Side-chain edits in a minibinder against a RelE/ParE family toxin

The target is a bacterial type II toxin-antitoxin system toxin of the RelE/ParE family.

Target sequence: MKKITVRFYKSSLGNEPVKDWLISLCRDDKRIIGEDIKMVEFGWPLGMPLVRKMDKDLWEVRSDITSREIARVMFTVKNGLMVLLHGFKKKSESTPPNDLKIAKDRRDRVLND

Starting minibinder sequence: MRIYEASAAGLLVTLTVEDGKQTFSLSRPDGSPLSPAEEAEARRLYGGVYDEDADVPLEELTDEEYEAYLQTWAAARNLLLQYVADEEAQ

Predicted complex (target, then binder):
Amino acid sequence: MKKITVRFYKSSLGNEPVKDWLISLCRDDKRIIGEDIKMVEFGWPLGMPLVRKMDKDLWEVRSDITSREIARVMFTVKNGLMVLLHGFKKKSESTPPNDLKIAKDRRDRVLND
Amino acid sequence: MRIYEASAAGLLVTLTVEDGKQTFSLSRPDGSPLSPAEEAEARRLYGGVYDEDADVPLEELTDEEYEAYLQTWAAARNLLLQYVADEEAQ
Repeated sequence: MKKITVRFYKSSLGNEPVKDWLISLCRDDKRIIGEDIKMVEFGWPLGMPLVRKMDKDLWEVRSDITSREIARVMFTVKNGLMVLLHGFKKKSESTPPNDLKIAKDRRDRVLND
Repeated sequence: MRIYEASAAGLLVTLTVEDGKQTFSLSRPDGSPLSPAEEAEARRLYGGVYDEDADVPLEELTDEEYEAYLQTWAAARNLLLQYVADEEAQ
């Protein structure tokens, strides 16, 4: 039984940027990321190495995807929902300040709604 | 307390779960602690397994180093999978 259930962040205009980002990825990368997100749904709460806590009520799922990249999907948890806020990929393990700011702003919108 | 172990890249990867807290560690295959030199190399290649502040630049790894990196992360992920499966069985 799932411990939490995935939902996509939806902007005030109805856009779902994480969903759109996932659709843009190749099939293998989507599968890897999906499997890791599913592990969080069933095992929450989880920590390193799969999930890193970035800030209060902000976590990140880490996936080793193809082409020597790491996918990062940042999320918050509200009322049993794992709300996916922001996704990106890079060739190192650190999270850029801009991506962190985007996720923090969206977290605040979700938690204050 | 639950303990899960797997071998990867010449190391023993251990997941310890106590009161819902997951802790990963790396040791020699016989479970003995890494030497200072071994610890430095493990931190360089696998720092993200147990150090949230680590920044491993994957594009700078040799092919052999990248393979060791993938094996160690896969082992850690598999130990988490075993833990999640055990929690589902309850």

All structures and binding outcomes here are computed predictions, not measurements.

After Tyr69Phe + Ala76Arg in the binder's second helix, the predicted interface is less stable than that of the starting design. Tyr69 hydrogen-bonds to target Asp64 and Glu93, whereas phenylalanine, lacking the hydroxyl, only grazes Glu93. Arg76 rests against target Pro49, as alanine does. The lost hydrogen bonds are a likely cause, although the two edits cannot be separated. The starting design remains the current lead.

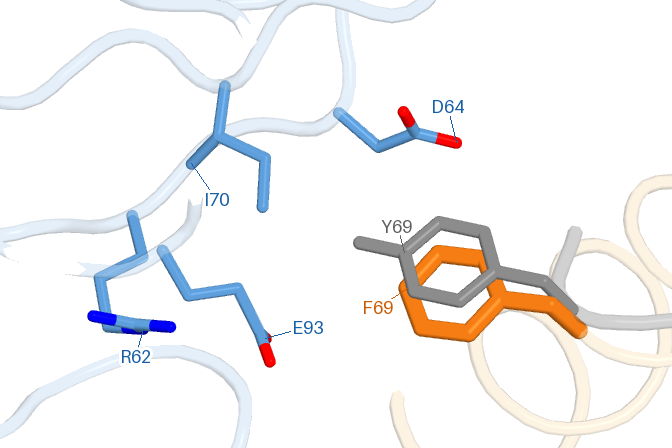
Tyr69Phe, with the old side chain in gray, the new one in orange, and target Arg62, Asp64, Ile70 and Glu93 in blue. In every panel, a dashed line is a polar contact in that particular model; the description keeps to bonds found in a majority of the models.

Calculations indicate that Trp73Ser, in the same helix, favors complex formation. Tryptophan lies against target Pro49 and Arg62, while serine gives up that packing and hydrogen-bonds to target Asp64. This charged patch may suit a hydroxyl better than a bulky indole ring. The design becomes the current lead.

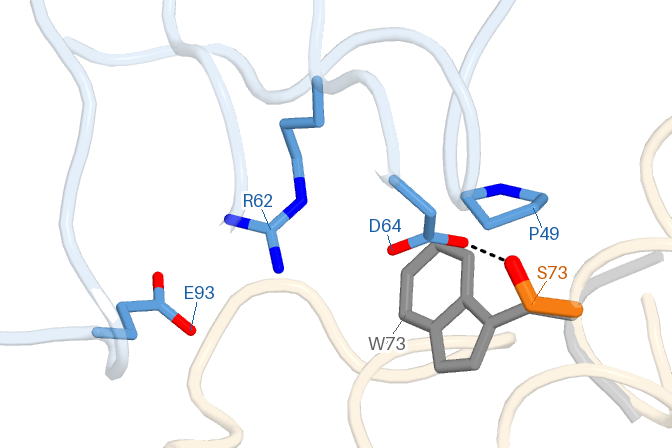
Trp73Ser with target Pro49, Arg62, Asp64 and Glu93.

Built from the current lead, Tyr66Trp is predicted to bind neither more strongly nor more weakly. Either ring lies against target Arg68 from the second helix. Aromatic faces generally pair well with arginine, and the larger one seems to add little, so Tyr66 stays.

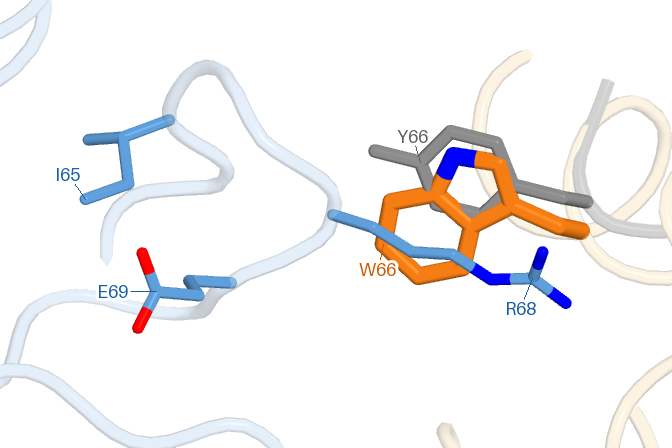
Tyr66Trp with target Ile65, Arg68 and Glu69.

With Ala76Leu, the modelled interface is about as stable as before. Both side chains meet target Pro49, and small packing gains and losses appear elsewhere. There is apparently room for a larger hydrophobic group here but no reward for it, and the edit is not kept.

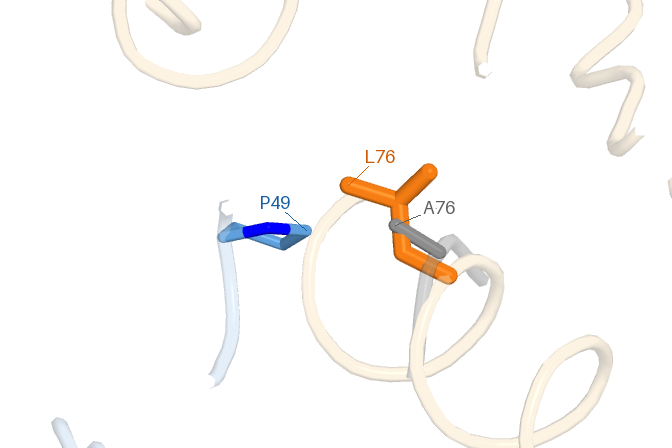
Ala76Leu beside target Pro49.

Gly48Ile + Leu80Ser is calculated to disfavor complex formation strongly. In the current lead, Gly48 in the first helix brushes target Met48 and Pro49, and Leu80 in the second lies at the edge of a hydrophobic patch that includes target Met39, Leu46 and Leu50. The variant cannot be placed reliably on the target and is set aside. Crowding at position 48 or lost hydrophobic support at position 80 could be responsible.

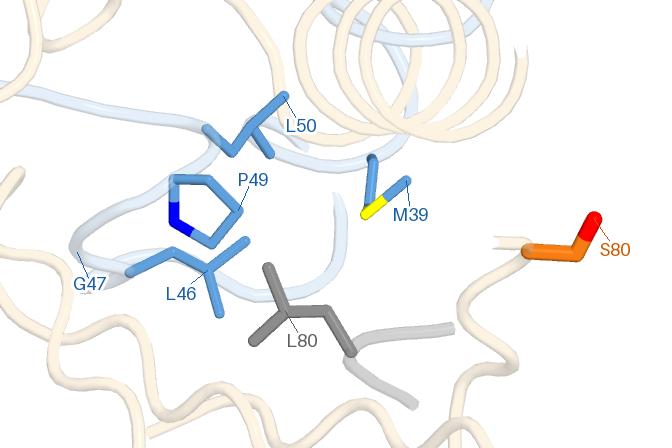
Leu80Ser, overlaid on the earlier design's pose, with target Met39, Leu46, Gly47, Pro49 and Leu50.

The Asp53Glu + Leu81Ile design is expected to bind about as well as the current lead, which it does not replace. Loop residue Asp53 scarcely reaches target Arg52, and glutamate finds no consistent partner. Isoleucine preserves the contact of Leu81 with target Met39, so both conservative edits leave the chemistry much as it is.

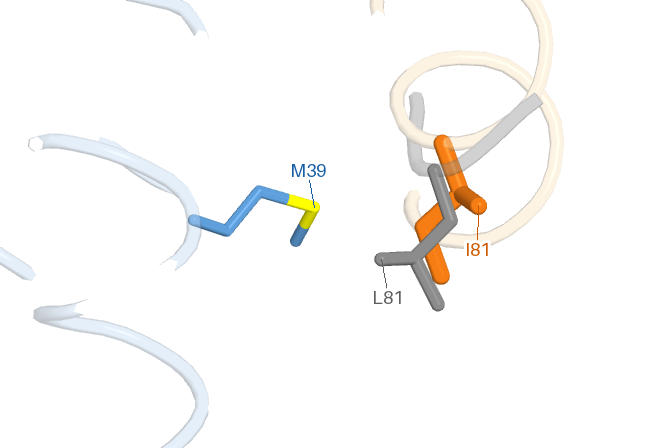
Leu81Ile beside target Met39.

The predicted interface after Pro57Trp is about equally stable. In the loop between the binder's helices, proline only skims target Lys91 and Ser92. Tryptophan settles against target Ser92 and Glu93, but binder Glu52 loses its packing with target Arg52. The changes may offset each other, and the current lead stands.

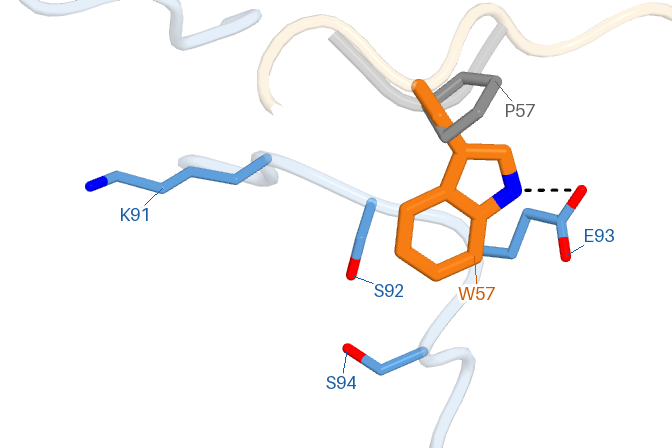
Pro57Trp with target Lys91, Ser92, Glu93 and Ser94.

Calculations indicate that Glu59Lys + Leu70Pro greatly disfavors the complex. In the current lead, Glu59 contacts target Lys91 and Leu70 contacts target Asp64, but the variant has no dependable bound arrangement. Lysine could bring like charges together, and proline, which lacks a backbone amide hydrogen, could disrupt the second helix. Neither effect is isolated, and both edits are dropped.

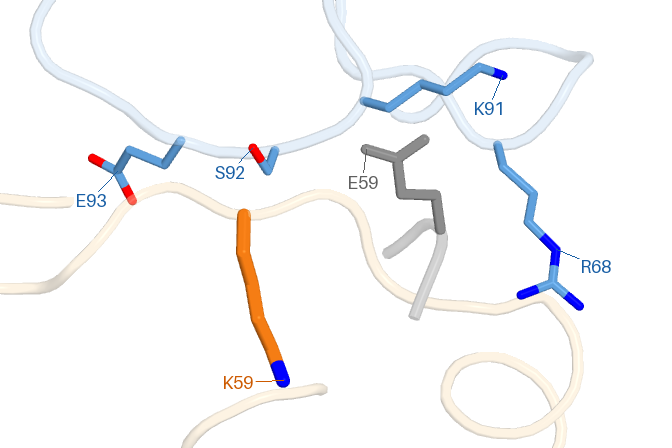
Glu59Lys, overlaid on the earlier design's pose, with target Arg68, Lys91, Ser92 and Glu93.

The Gln22Ile design is a weaker predicted binder than the current lead. From the third strand, Gln22 hydrogen-bonds to the backbone of target Pro45 and Gly47 and leans on target Leu46. Isoleucine cannot make these bonds and hardly reaches that loop, while binder Tyr83 and Val84 also lose contact with Leu46. The glutamine amide appears to secure this part of the interface, and it is retained.

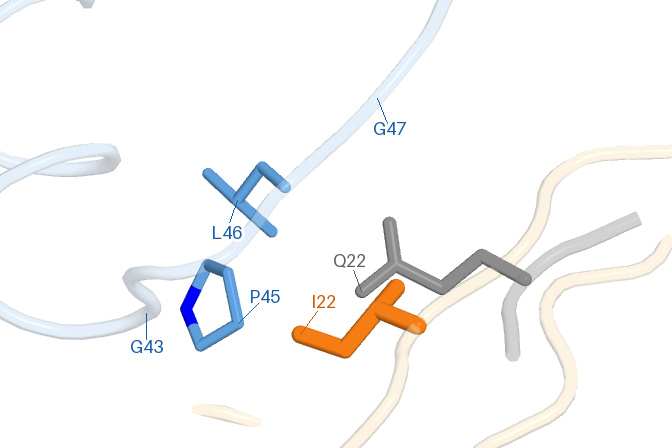
Gln22Ile with target Gly43, Pro45, Leu46 and Gly47.

After Arg77Leu, the modelled interface is far less stable. Arg77 reaches from the second helix to form a salt bridge with target Asp36, whereas leucine makes a nonpolar contact with target Leu50. Binder Glu52 and Asp55 lose contacts too. Hydrophobic packing seems a poor substitute for this charge pair, so Arg77 stays.

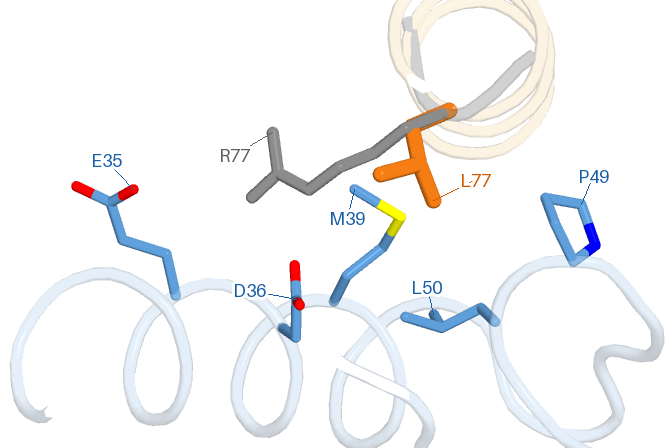
Arg77Leu with target Glu35, Asp36, Met39, Pro49 and Leu50.

Glu59Ile is calculated to be neutral toward complex formation. This loop position gives up its contact with target Lys91 and only grazes target Arg68, which suggests that the glutamate contact is dispensable. The current lead is unchanged.

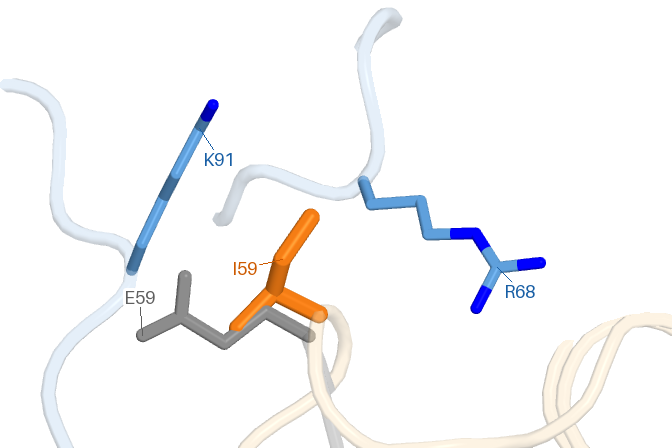
Glu59Ile with target Arg68 and Lys91.

The Ser73Tyr design is predicted to be neither a stronger nor a weaker binder. Tyrosine exchanges serine's hydrogen bond to target Asp64 for one to the backbone of target Arg62, and its ring meets target Pro49 and Asp64. A large residue is therefore tolerated, and what serine and tyrosine offer over tryptophan may be a hydroxyl that finds a partner. Ser73 is kept.

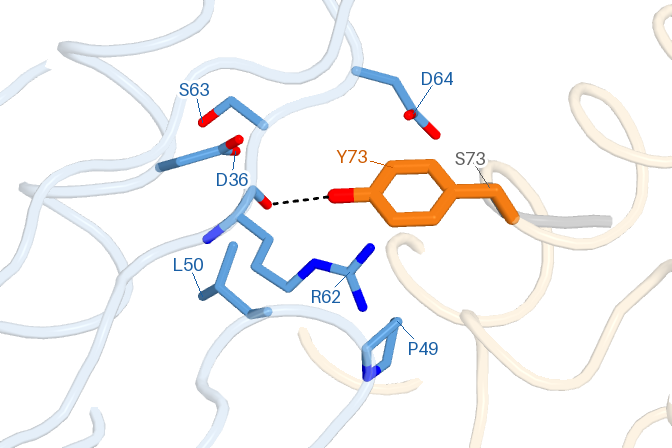
Ser73Tyr with target Asp36, Pro49, Leu50, Arg62, Ser63 and Asp64.

With Thr62Ile, the predicted interface is much less stable. Thr62 makes only glancing contact with target Arg68, and the variant has no reliable placement, so the contacts do not explain the result. Threonine just before a helix often caps it through its hydroxyl, a role isoleucine could not fill, but this is conjecture. The edit is discarded.

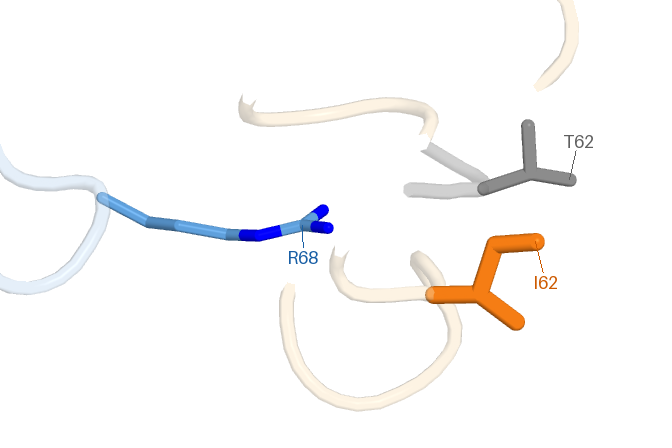
Thr62Ile, overlaid on the earlier design's pose, beside target Arg68.

Calculations indicate that Glu59Asp neither favors nor disfavors the complex. The shorter side chain keeps both the negative charge and the contact with target Lys91, so exact reach seems unimportant here. Glu59 remains in the current lead.

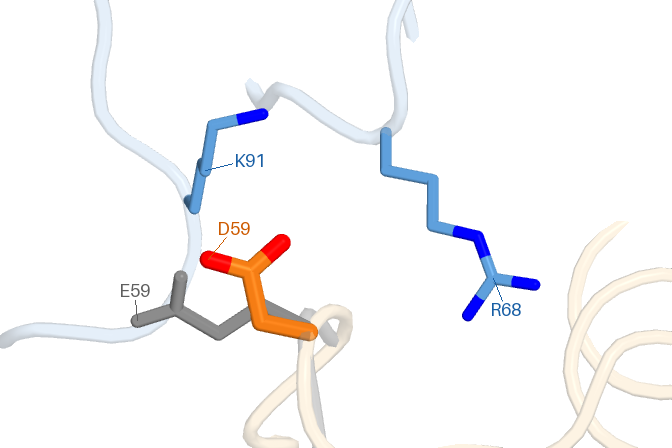
Glu59Asp with target Arg68 and Lys91.

The Asp51Ala + Glu59Leu design roughly matches the current lead in predicted binding. Position 51 loses a marginal contact with target Met48, and position 59 shifts from target Lys91 to target Arg68. Nearby, binder Glu52 and Asp55 lose hydrogen bonds. The loop appears to tolerate some rearrangement, but neither edit is carried forward.

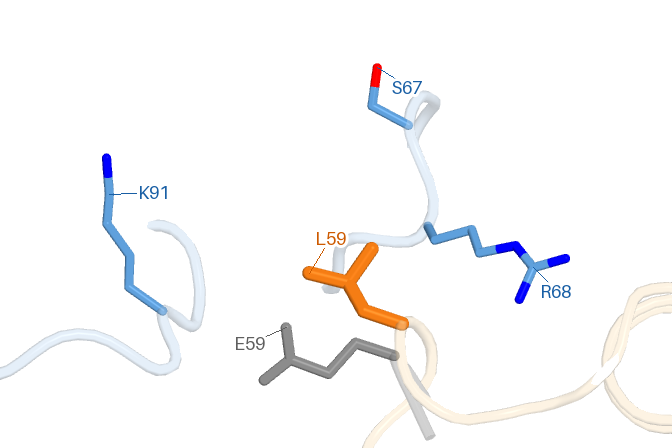
Glu59Leu with target Ser67, Arg68 and Lys91.

The modelled interface after Gln22Ser + Glu59Trp is less stable. Trp59 still meets target Lys91, but Ser22 loses glutamine's hydrogen bonds to the backbone of target Pro45 and Gly47. Serine is polar yet probably too short. Given the Gln22Ile result, position 22 is the likelier cause, although tryptophan may contribute. Both edits are left behind.

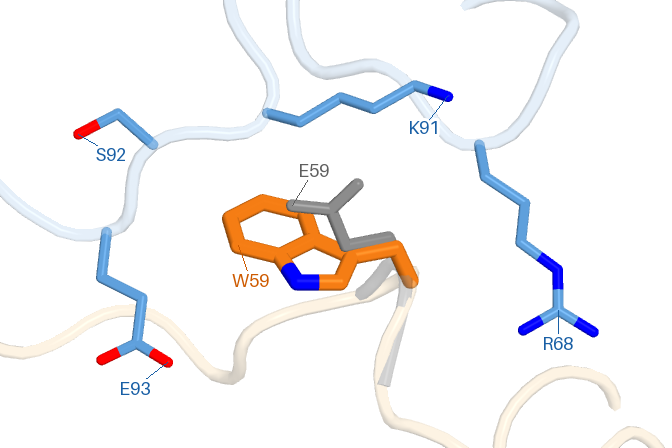
Glu59Trp with target Arg68, Lys91, Ser92 and Glu93.

Pro57Asp + Leu81Ala is calculated to favor complex formation. Asp57 sits against target Ser92, which proline only skims, and Ala81 keeps contact with target Met39 despite its smaller size. Aspartate may suit the polar target loop that carries Lys91, but the gain cannot be assigned to either edit alone. Both join Trp73Ser in the current lead.

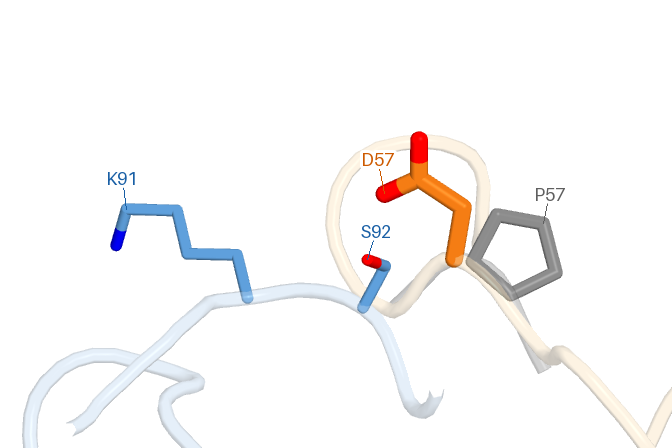
Pro57Asp with target Lys91 and Ser92.

Built from that design, Phe24Val is the stronger predicted binder. Phe24, on the third strand, presses against target Met48 and Pro49, which valine only just reaches. No new contact explains the gain, though a smaller side chain might let the neighboring surfaces settle more comfortably. This design becomes the current lead.

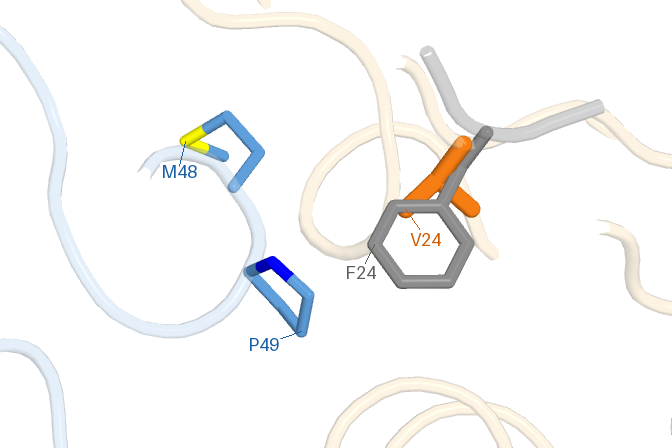
Phe24Val with target Met48 and Pro49.

After Gly48Lys, the predicted interface is less stable. In the current lead, the backbone of Gly48 hydrogen-bonds to target Arg62. Lysine gains a salt bridge with target Asp64 and contact with target Ile70, but loses that hydrogen bond and puts its positive charge near Arg62. Binder Val49, Asp55 and Val56 also lose contacts. Repulsion and displacement plausibly outweigh the new salt bridge, and Gly48 stays.

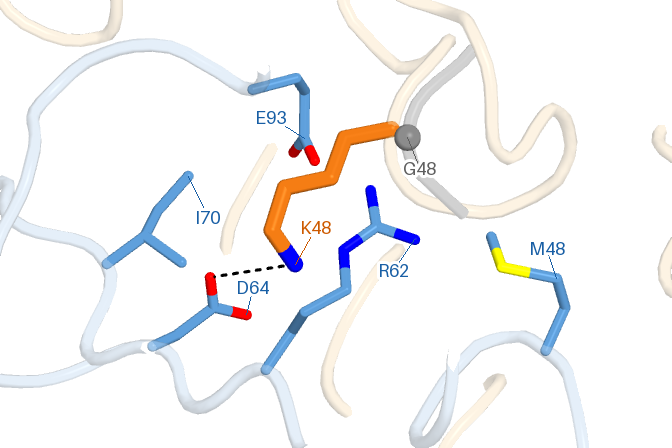
Gly48Lys with target Met48, Arg62, Asp64, Ile70 and Glu93.

The best design overall carries Phe24Val + Pro57Asp + Trp73Ser + Leu81Ala and ranks far above the start in predicted binding.

Final sequence: MRIYEASAAGLLVTLTVEDGKQTVSLSRPDGSPLSPAEEAEARRLYGGVYDEDADVDLEELTDEEYEAYLQTSAAARNLLAQYVADEEAQ

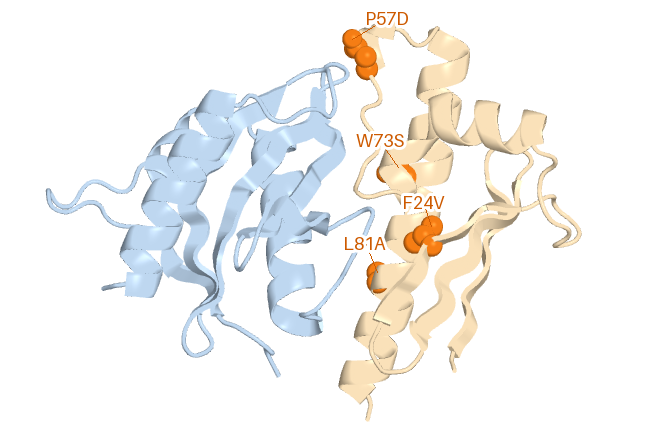
The whole final complex, with the target in pale blue, the binder in pale orange and the side chains that differ from the start as orange spheres.

The predictions favor a binder that meets this target's charges and exposed backbone with well-placed polar groups. The clearest cases are binder Arg77, which pairs with target Asp36 and Asp64 in the final model, and binder Gln22, whose amide reaches the backbone of target Pro45 and Gly47. Near target Asp64, they favor a hydroxyl-bearing residue at binder position 73 and probably at 69. Around these positions, binder Asp63 and Tyr66 engage target Arg68, binder Tyr83 and Val84 cover target Leu46, and the backbone of the binder's long loop hydrogen-bonds to target Arg52, Arg68, Lys91 and Glu93.

Extra bulk brings no predicted gain at binder positions 57, 66 or 76, and position 59 accepts acidic or aliphatic residues alike. The models prefer valine to phenylalanine at 24, favor Asp57 and Ala81 as a pair, and support keeping Gly48 and Thr62. They argue against making position 22 or 77 hydrophobic and against placing lysine beside target Arg62. Serine at binder position 80, proline at 70 and lysine at 59 also call for caution, although each is seen only alongside another edit.